# Side-chain replacements in a minibinder against a DUF3888 domain-containing protein

The target, from a DUF3888 domain-containing protein of the Terrabacteria group: MAWSNFAFLFLFTYSTLLAINIRYHHVNEVLSSVTHDHIYHVTTMDLVTYELYFEKPLVRVVVANHFNLNMKRENYEYTITFYTNGVVSEESERSRYFTINLVCPLGFGVTFDKTFAYYVS

The starting binder, 64 residues long: SELQDKIIATSKAIARDLQEATWAVVKYGEDNGGIDPELWDIAVALMSRANGYARIAKTVGAQQ

Co-folded model of the target and the binder:
């Protein structure tokens, strides 16, 4: 019986799972800390209709900056999907609802893949 | 009333100027490698005040 081989296998497996779990929580925290308050502070009010909306360029810059600052060395991709129920003005692109999907490889074939949604309030 | 009309027009003008200032801060950040936390705080403050003045115009307009 090769008990030292089993012990090594268990230690390697445990260390690998622990490393993946630590990276998962880090990446999840970065996504979770795209604070709704920061994005909602750049929610714009139309001066004719008084309706609230997101400016797509502002959302793109805010999200890019947040990930750039907090995901510096990580290999990651994200996708912002905007859902619009009105005509975009000639001066800006507008949306009332968008999602962020973040994809980040965690190692050993494991991938973080989560989507958060944001609505104009 | 004439006073209400002036309040609405002035509040909208201020809100528009603050919206434009917000866009300028964002553009500066884009041109210089992103928006750092200080620029982000400025953009948030400007837009928050813009929305405040827009709300004044909305409220006074509703009283007419």
């Amino acid at each position: 019986m090769a008990w030292s081989n089993f012990a090594f296998l268990f230690l390697f497996t445990y260390s690998t799972l622990l490393a993946i779990n630590i990276r998962y929580h880090h990446v999840n925290e970065v996504l979770s800390s795209v604070t709704h308050d920061h994005i909602y502070h750049v929610t714009t009010m139309d001066l004719v209709t008084y309706e609230l909306y997101f400016e797509k360029p502002l959302v793109r810059v805010v999200v890019a900056n947040h990930f750039n600052l907090n995901m510096k060395r990580e290999n990651y991709e994200y996708t912002i999907t905007f859902y619009t129920n009105g005509v975009v003005s000639e001066e800006s692109e507008r949306s009332r609802y968008f999602t962020i999907n973040l994809v980040c490889p965690l190692g050993f074939g494991v991938t973080f893949d989560k989507t958060f949604a944001y609505y104009v309030s | 009333s004439e006073l209400q009309d002036k309040i609405i027009a002035t509040s909208k003008a201020i809100a528009r100027d603050l919206q434009e200032a917000t866009w300028a801060v964002v553009k500066y950040g884009e041109d210089n490698g992103g928006i750092d936390p200080e620029l982000w705080d400025i953009a948030v403050a400007l837009m928050s005040r813009a929305n405040g003045y827009a709300r004044i115009a909305k409220t006074v307009g509703a009283q007419q």

The binder lays two helices across a site with two main regions. One is a strand-and-loop surface, where target Thr43, Met45 and Leu47 offer backbone groups for hydrogen bonding, and Met45, Leu47 and Tyr50 offer side chains for packing. The other is helical and includes target His41, Leu58, Val61, Val62 and Asn65, with the acidic Glu55 on a strand nearby.

All structures and binding effects described here are predicted by computation rather than measured at the bench. Each candidate makes replacements in the parent sequence, meaning the best binder so far.

## 1. Positions 44 and 58

Changing valine 44 to isoleucine and lysine 58 to alanine is predicted to weaken binding. In the parent sequence, these second-helix residues rest against target His41 and Tyr50, respectively. The candidate cannot be placed reliably on the target, and neither replacement can be blamed alone. Both are dropped.

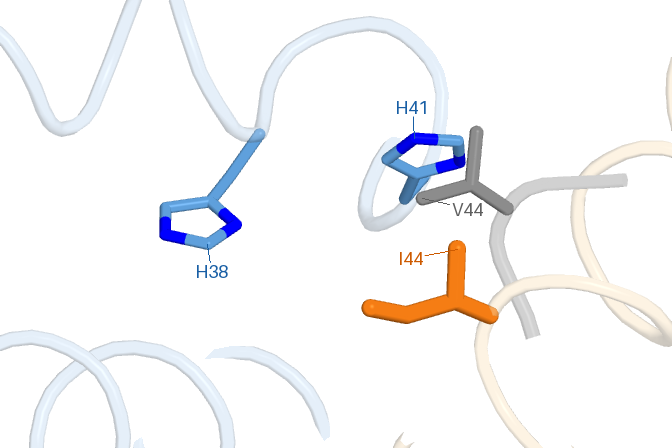
Valine 44 to isoleucine beside target His38 and His41, with the old side chain gray, the new one orange and target residues blue. The close-ups each come from a single predicted structure, whose polar contacts are dashed; the text goes by what most predictions agree on, which may be fewer bonds.

## 2. Position 23

With tryptophan 23 changed to arginine, predicted affinity rises. The tryptophan, on the first helix, lies against target Glu55 and Leu58; arginine instead forms a salt bridge with Glu55. A positive charge probably suits this carboxylate better than an aromatic ring does. Arg23 enters the parent sequence.

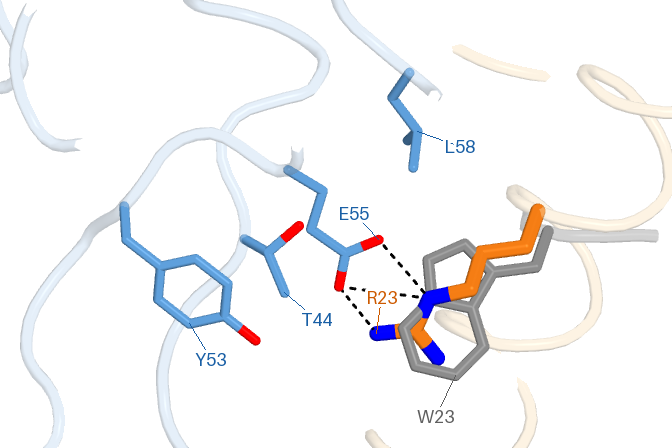
Tryptophan 23 to arginine, with target Glu55 and Leu58.

## 3. Position 12

Changing lysine 12 to tyrosine makes predicted affinity fall sharply. From the first helix, lysine hydrogen-bonds to the backbone of target Leu47 and leans on Tyr50. The candidate has no dependable bound model, though a bulky, rigid ring may be hard to accommodate here. Lysine stays.

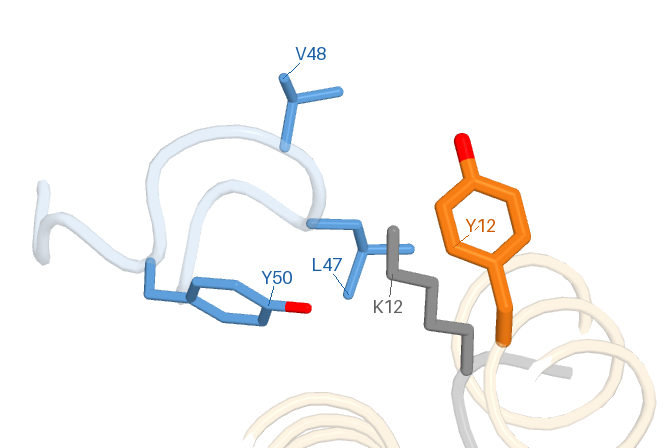
Lysine 12 to tyrosine, with target Leu47, Val48 and Tyr50.

## 4. Position 44

The replacement of valine 44 to alanine leaves predicted affinity about the same. Both side chains touch target His41, suggesting that a methyl group is enough for this contact. With nothing gained, valine remains.

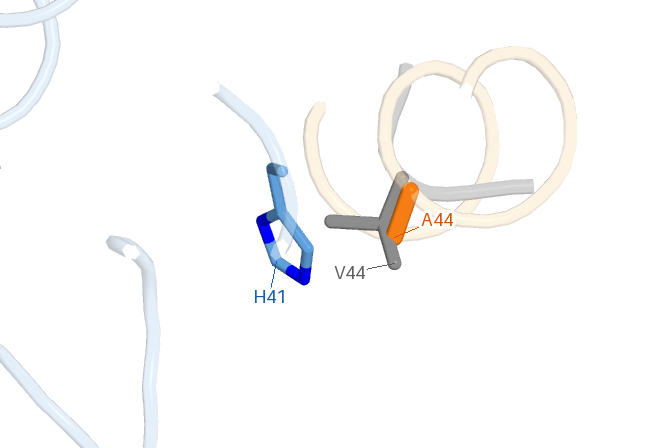
Valine 44 to alanine beside target His41.

## 5. Position 54

Changing alanine 54 to tyrosine is predicted to weaken binding greatly. The alanine methyl, on the second helix, sits against target Met45. No reliable arrangement emerges for the candidate, plausibly because the ring needs more room than this close approach allows. Alanine is retained.

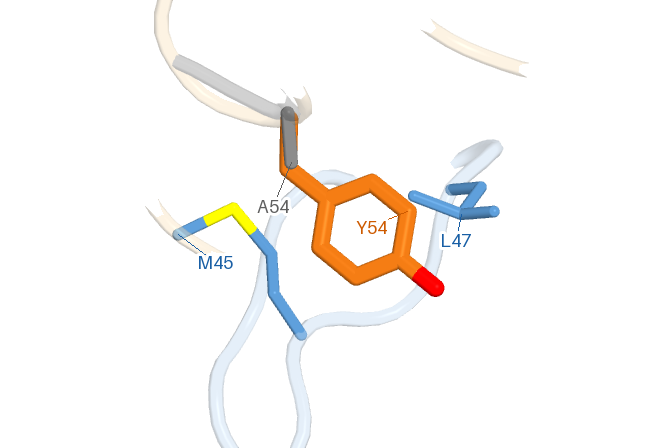
Alanine 54 to tyrosine, laid onto the parent's pose, with target Met45 and Leu47.

## 6. Position 19

When glutamine 19 changes to arginine, predicted affinity falls. Either residue reaches from the first helix to target Thr44, but only glutamine hydrogen-bonds to the backbone of target Met45. Its shorter, neutral amide seems better matched to that backbone, and it is kept.

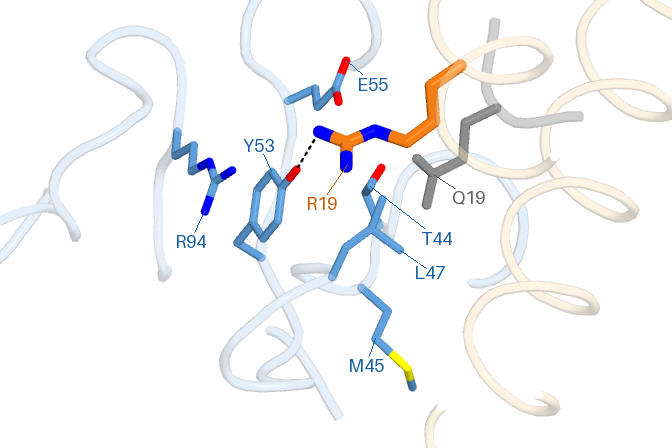
Glutamine 19 to arginine, with target Thr44, Met45 and Leu47.

## 7. Positions 12 and 16

Together, lysine 12 to alanine and arginine 16 to glutamate cause a large fall in predicted affinity. Both original residues contact target Leu47, and the lysine also meets Tyr50. Lost packing or the charge reversal could be responsible, but the candidate's placement is uncertain and the effects cannot be separated. Neither replacement is kept.

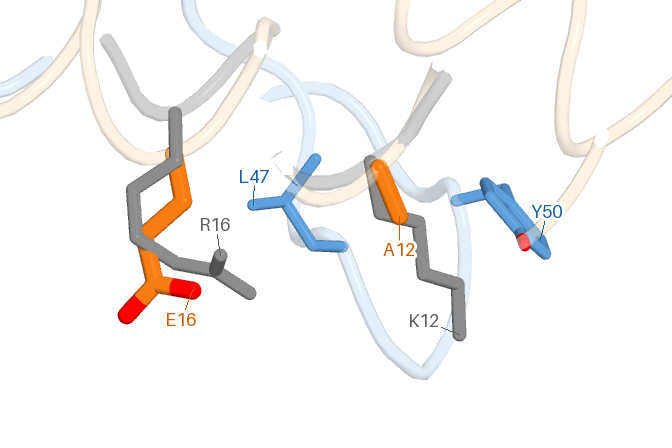
Lysine 12 to alanine and arginine 16 to glutamate, with target Leu47 and Tyr50.

## 8. Position 40

Changing tryptophan 40 to threonine is predicted to strengthen binding. In the parent sequence, this second-helix tryptophan rests on target Val62, whereas threonine meets Val61, Val62 and Asn65. Elsewhere, binder Met47 gains contact with target Leu58, and binder Asn51 gains a hydrogen bond to the backbone of target Met45. The smaller side chain may let the helix settle more closely. Thr40 is carried forward.

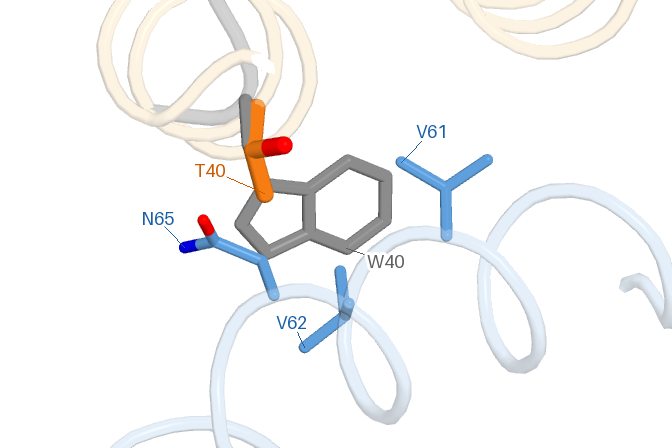
Tryptophan 40 to threonine, with the old binder laid onto the new pose beside target Val61, Val62 and Asn65.

## 9. Position 30

With glutamate 30 changed to methionine, predicted affinity holds steady. This first-helix glutamate only grazes target Pro57, Arg60 and Val61, and methionine merely brushes Val61. The position seems too peripheral to reward a hydrophobic side chain, and glutamate stays.

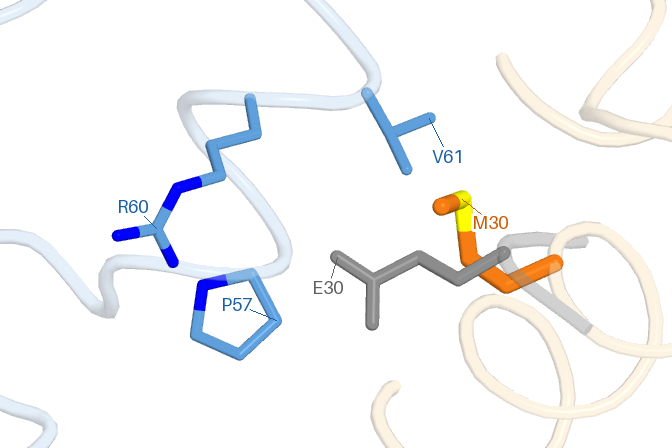
Glutamate 30 to methionine near target Pro57, Arg60 and Val61.

## 10. Position 12

Changing lysine 12 to threonine has little effect on predicted affinity. Threonine gives up the backbone hydrogen bond to target Leu47 and the contact with Tyr50, and packs against Leu47 instead. Lysine stays but appears dispensable, which supports bulk as the difficulty with tyrosine in candidate 3.

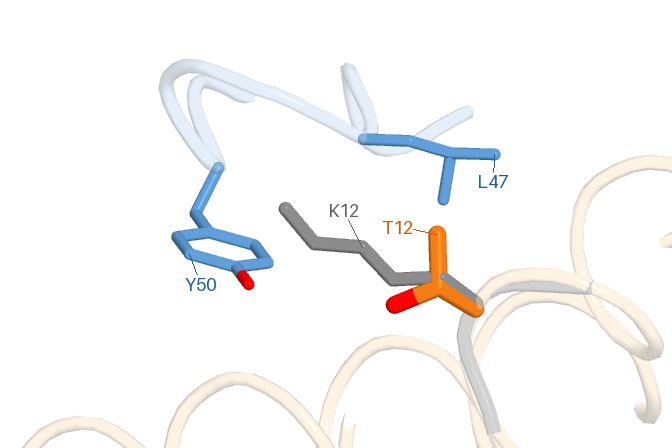
Lysine 12 to threonine, with target Leu47 and Tyr50.

## 11. Position 26

On changing valine 26 to tyrosine, predicted affinity falls steeply. Valine, on the first helix, fits against target Pro57 and Leu58; tyrosine keeps only Leu58. Binder Thr40 also trades its packing on target Asn65 for a hydrogen bond. The large ring may disturb how the helices sit together. Valine is retained.

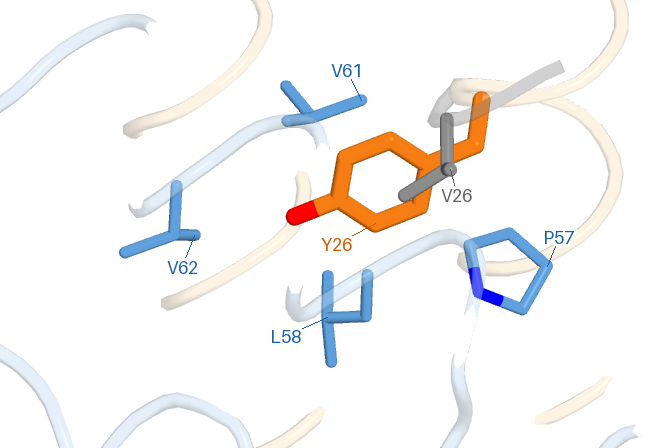
Valine 26 to tyrosine, with target Pro57, Leu58, Val61 and Val62.

## 12. Positions 17 and 55

Combining aspartate 17 to serine with arginine 55 to glutamate leaves predicted affinity essentially unchanged. Position 17 makes no lasting target contact in either form. Packing between position 55 and target Met45 dwindles, while binder Pro37 gains contact with target Leu69, perhaps in compensation. Neither replacement is adopted.

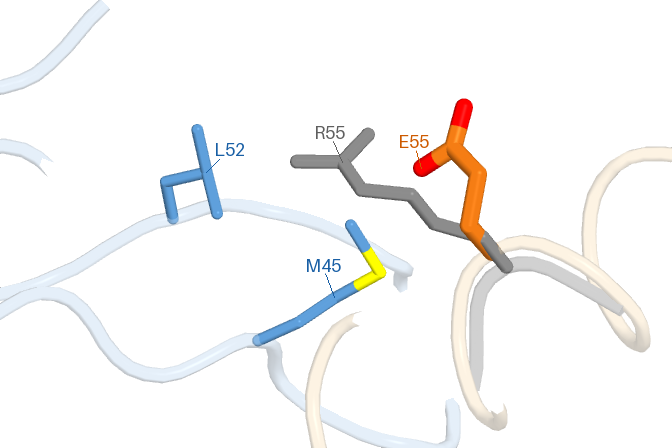
Arginine 55 to glutamate, with target Met45 and Leu52.

## 13. Position 58

Changing lysine 58 to isoleucine is predicted to weaken binding. Isoleucine preserves the contact with target Tyr50 and adds Met45, but binder Ala54 loses its own contact with Met45. The branched side chain may displace a better packing arrangement. Lysine remains.

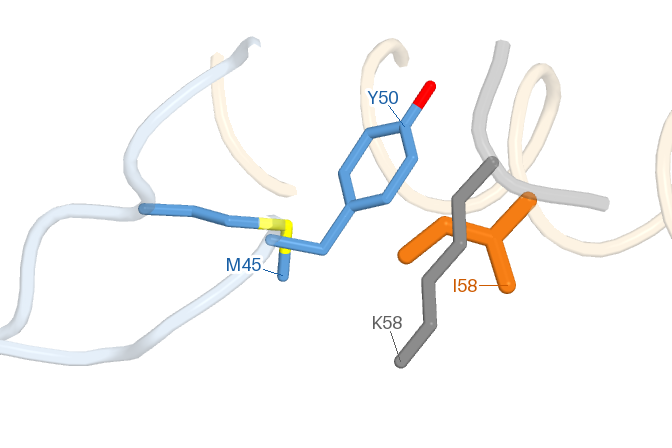
Lysine 58 to isoleucine, with target Met45 and Tyr50.

## 14. Position 36

With aspartate 36 changed to methionine, predicted affinity hardly moves. The aspartate, in the loop between the binder's helices, only skims target Asn65, and methionine finds no steady partner. The parent sequence stands.

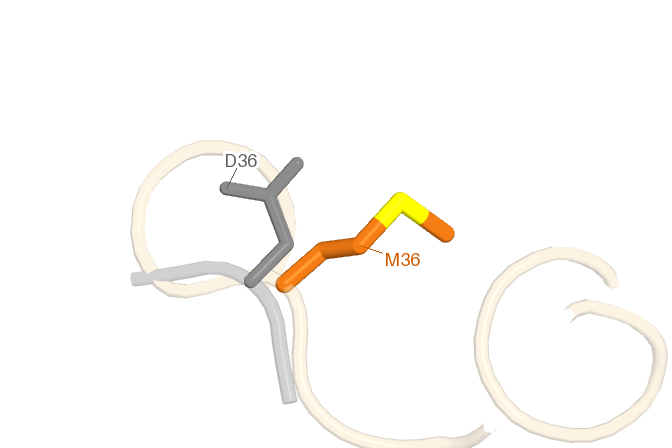
Aspartate 36 to methionine, with no target residue close enough to draw.

## 15. Position 37

Changing proline 37 to tyrosine leaves predicted affinity much as it was. Proline, early in the second helix, lightly touches target Asn65 and Leu69. Tyrosine packs against both and against Asn68, to which it also hydrogen-bonds. These added contacts do not explain the flat result, and proline stays.

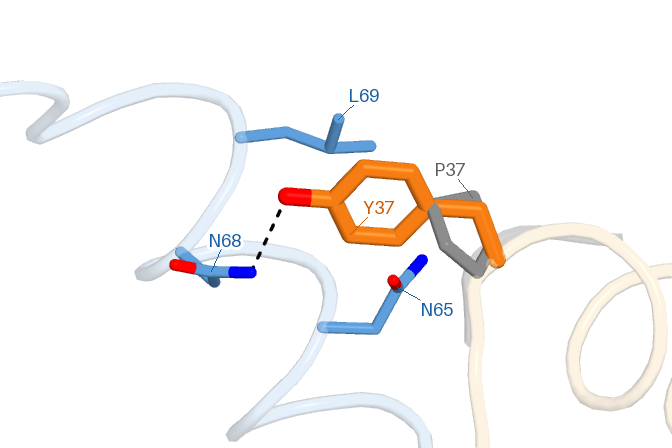
Proline 37 to tyrosine, with target Asn65, Asn68 and Leu69.

## 16. Positions 47 and 48

When methionine 47 changes to asparagine and serine 48 to methionine, predicted affinity rises. Midway along the second helix, binder Met47 rests on target Thr44 and Leu58. Asparagine keeps the Leu58 contact and hydrogen-bonds to target Thr44 and the backbones of His41 and Thr43. Next door, serine scarcely reaches target His41, whereas methionine packs against Tyr40 and His41. Binder Arg55 also gains a hydrogen bond to target Tyr40.

An amide can both donate and accept hydrogen bonds, and flexible methionine can mould itself to aromatic rings, so either or both may contribute. The pair joins the parent sequence.

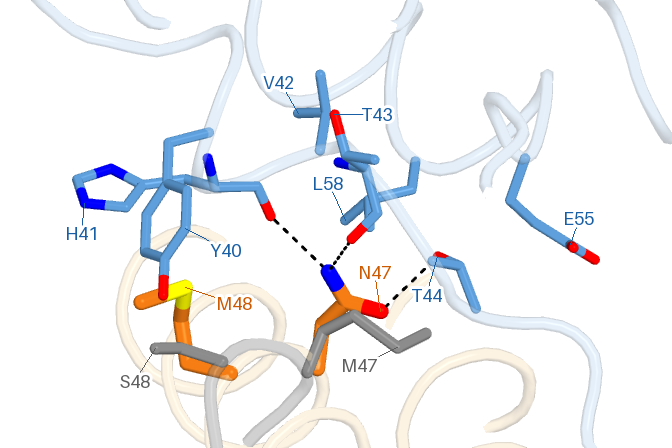
Methionine 47 to asparagine and serine 48 to methionine, with target Tyr40, His41, Thr43, Thr44 and Leu58.

## 17. Position 63

Changing glutamine 63 to methionine makes no appreciable difference to predicted affinity. Near the binder's end, neither residue steadily contacts the target. Binder Ile35 gains contact with target Asn68, while binder Arg55 loses its hydrogen bond to target Tyr40. Glutamine is kept.

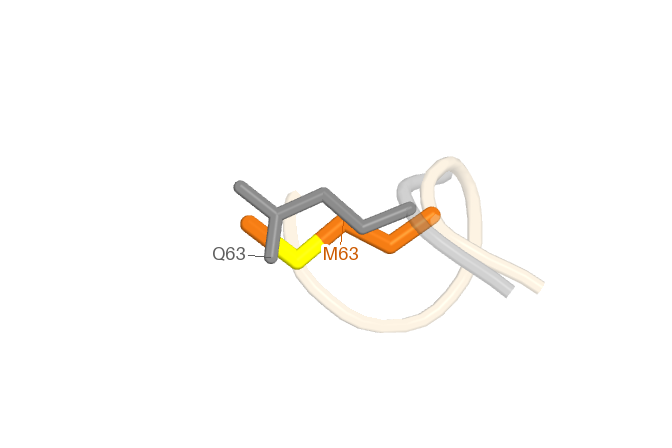
Glutamine 63 to methionine, with no target residue within drawing range.

## 18. Position 57

With alanine 57 changed to leucine, predicted affinity stays level. Both second-helix residues touch target Tyr50. Binder Lys12 loses its contacts with target Leu47 and Tyr50, and binder Arg55 its bond to target Tyr40, while binder Ile35 reaches target Asn68. These shifts may offset one another or matter little. Alanine remains.

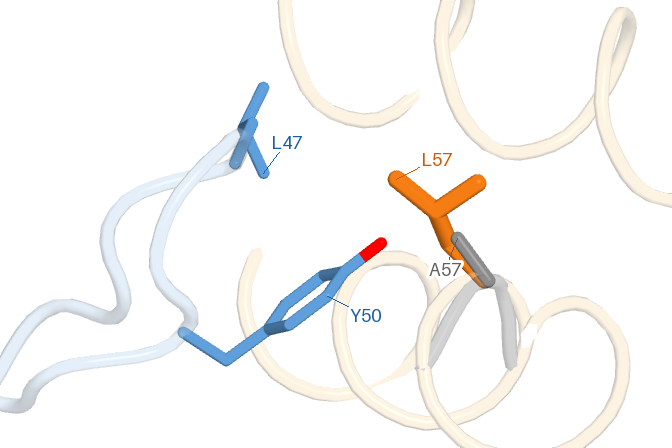
Alanine 57 to leucine, with target Leu47 and Tyr50.

## The resulting design

The best design is candidate 16: SELQDKIIATSKAIARDLQEATRAVVKYGEDNGGIDPELTDIAVALNMRANGYARIAKTVGAQQ

It carries Arg23, Thr40, Asn47 and Met48. Its predicted affinity is far above that of the starting binder, and its interface is modelled with confidence.

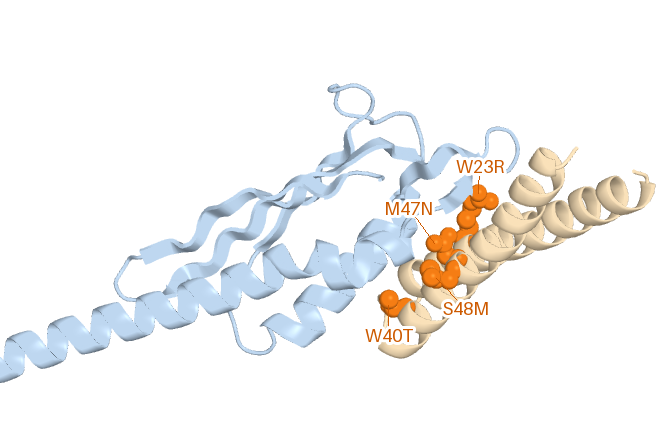
The whole final complex, with the target pale blue, the binder pale orange and side chains that differ from the start as orange spheres.

## What this target wants from a binder

The predictions favor a polar centre, with amides at binder positions 19, 47 and 51 hydrogen-bonding to the target backbone at His41, Thr43 and Met45. Beside it, they favor arginine at 23 opposite target Glu55, and methionine at 48 against target Tyr40 and His41, although the benefit at 47 and 48 is established only for the pair.

Compact side chains are preferred where the surfaces seem to come closest: valine at 26 against target Pro57 and Leu58, threonine at 40 against target Val61, Val62 and Asn65, and alanine at 54 against target Met45. Around target Leu47 and Tyr50, the models support lysine or threonine at binder position 12, with Arg16 and Lys58 left in place.

The replacements to avoid are tyrosine at 12, 26 or 54, tryptophan at 23 or 40, arginine at 19, isoleucine at 58, and the pairs Ala12 with Glu16 and Ile44 with Ala58. Adding hydrophobic bulk at the peripheral positions 30, 36, 37 and 63 brings no predicted gain.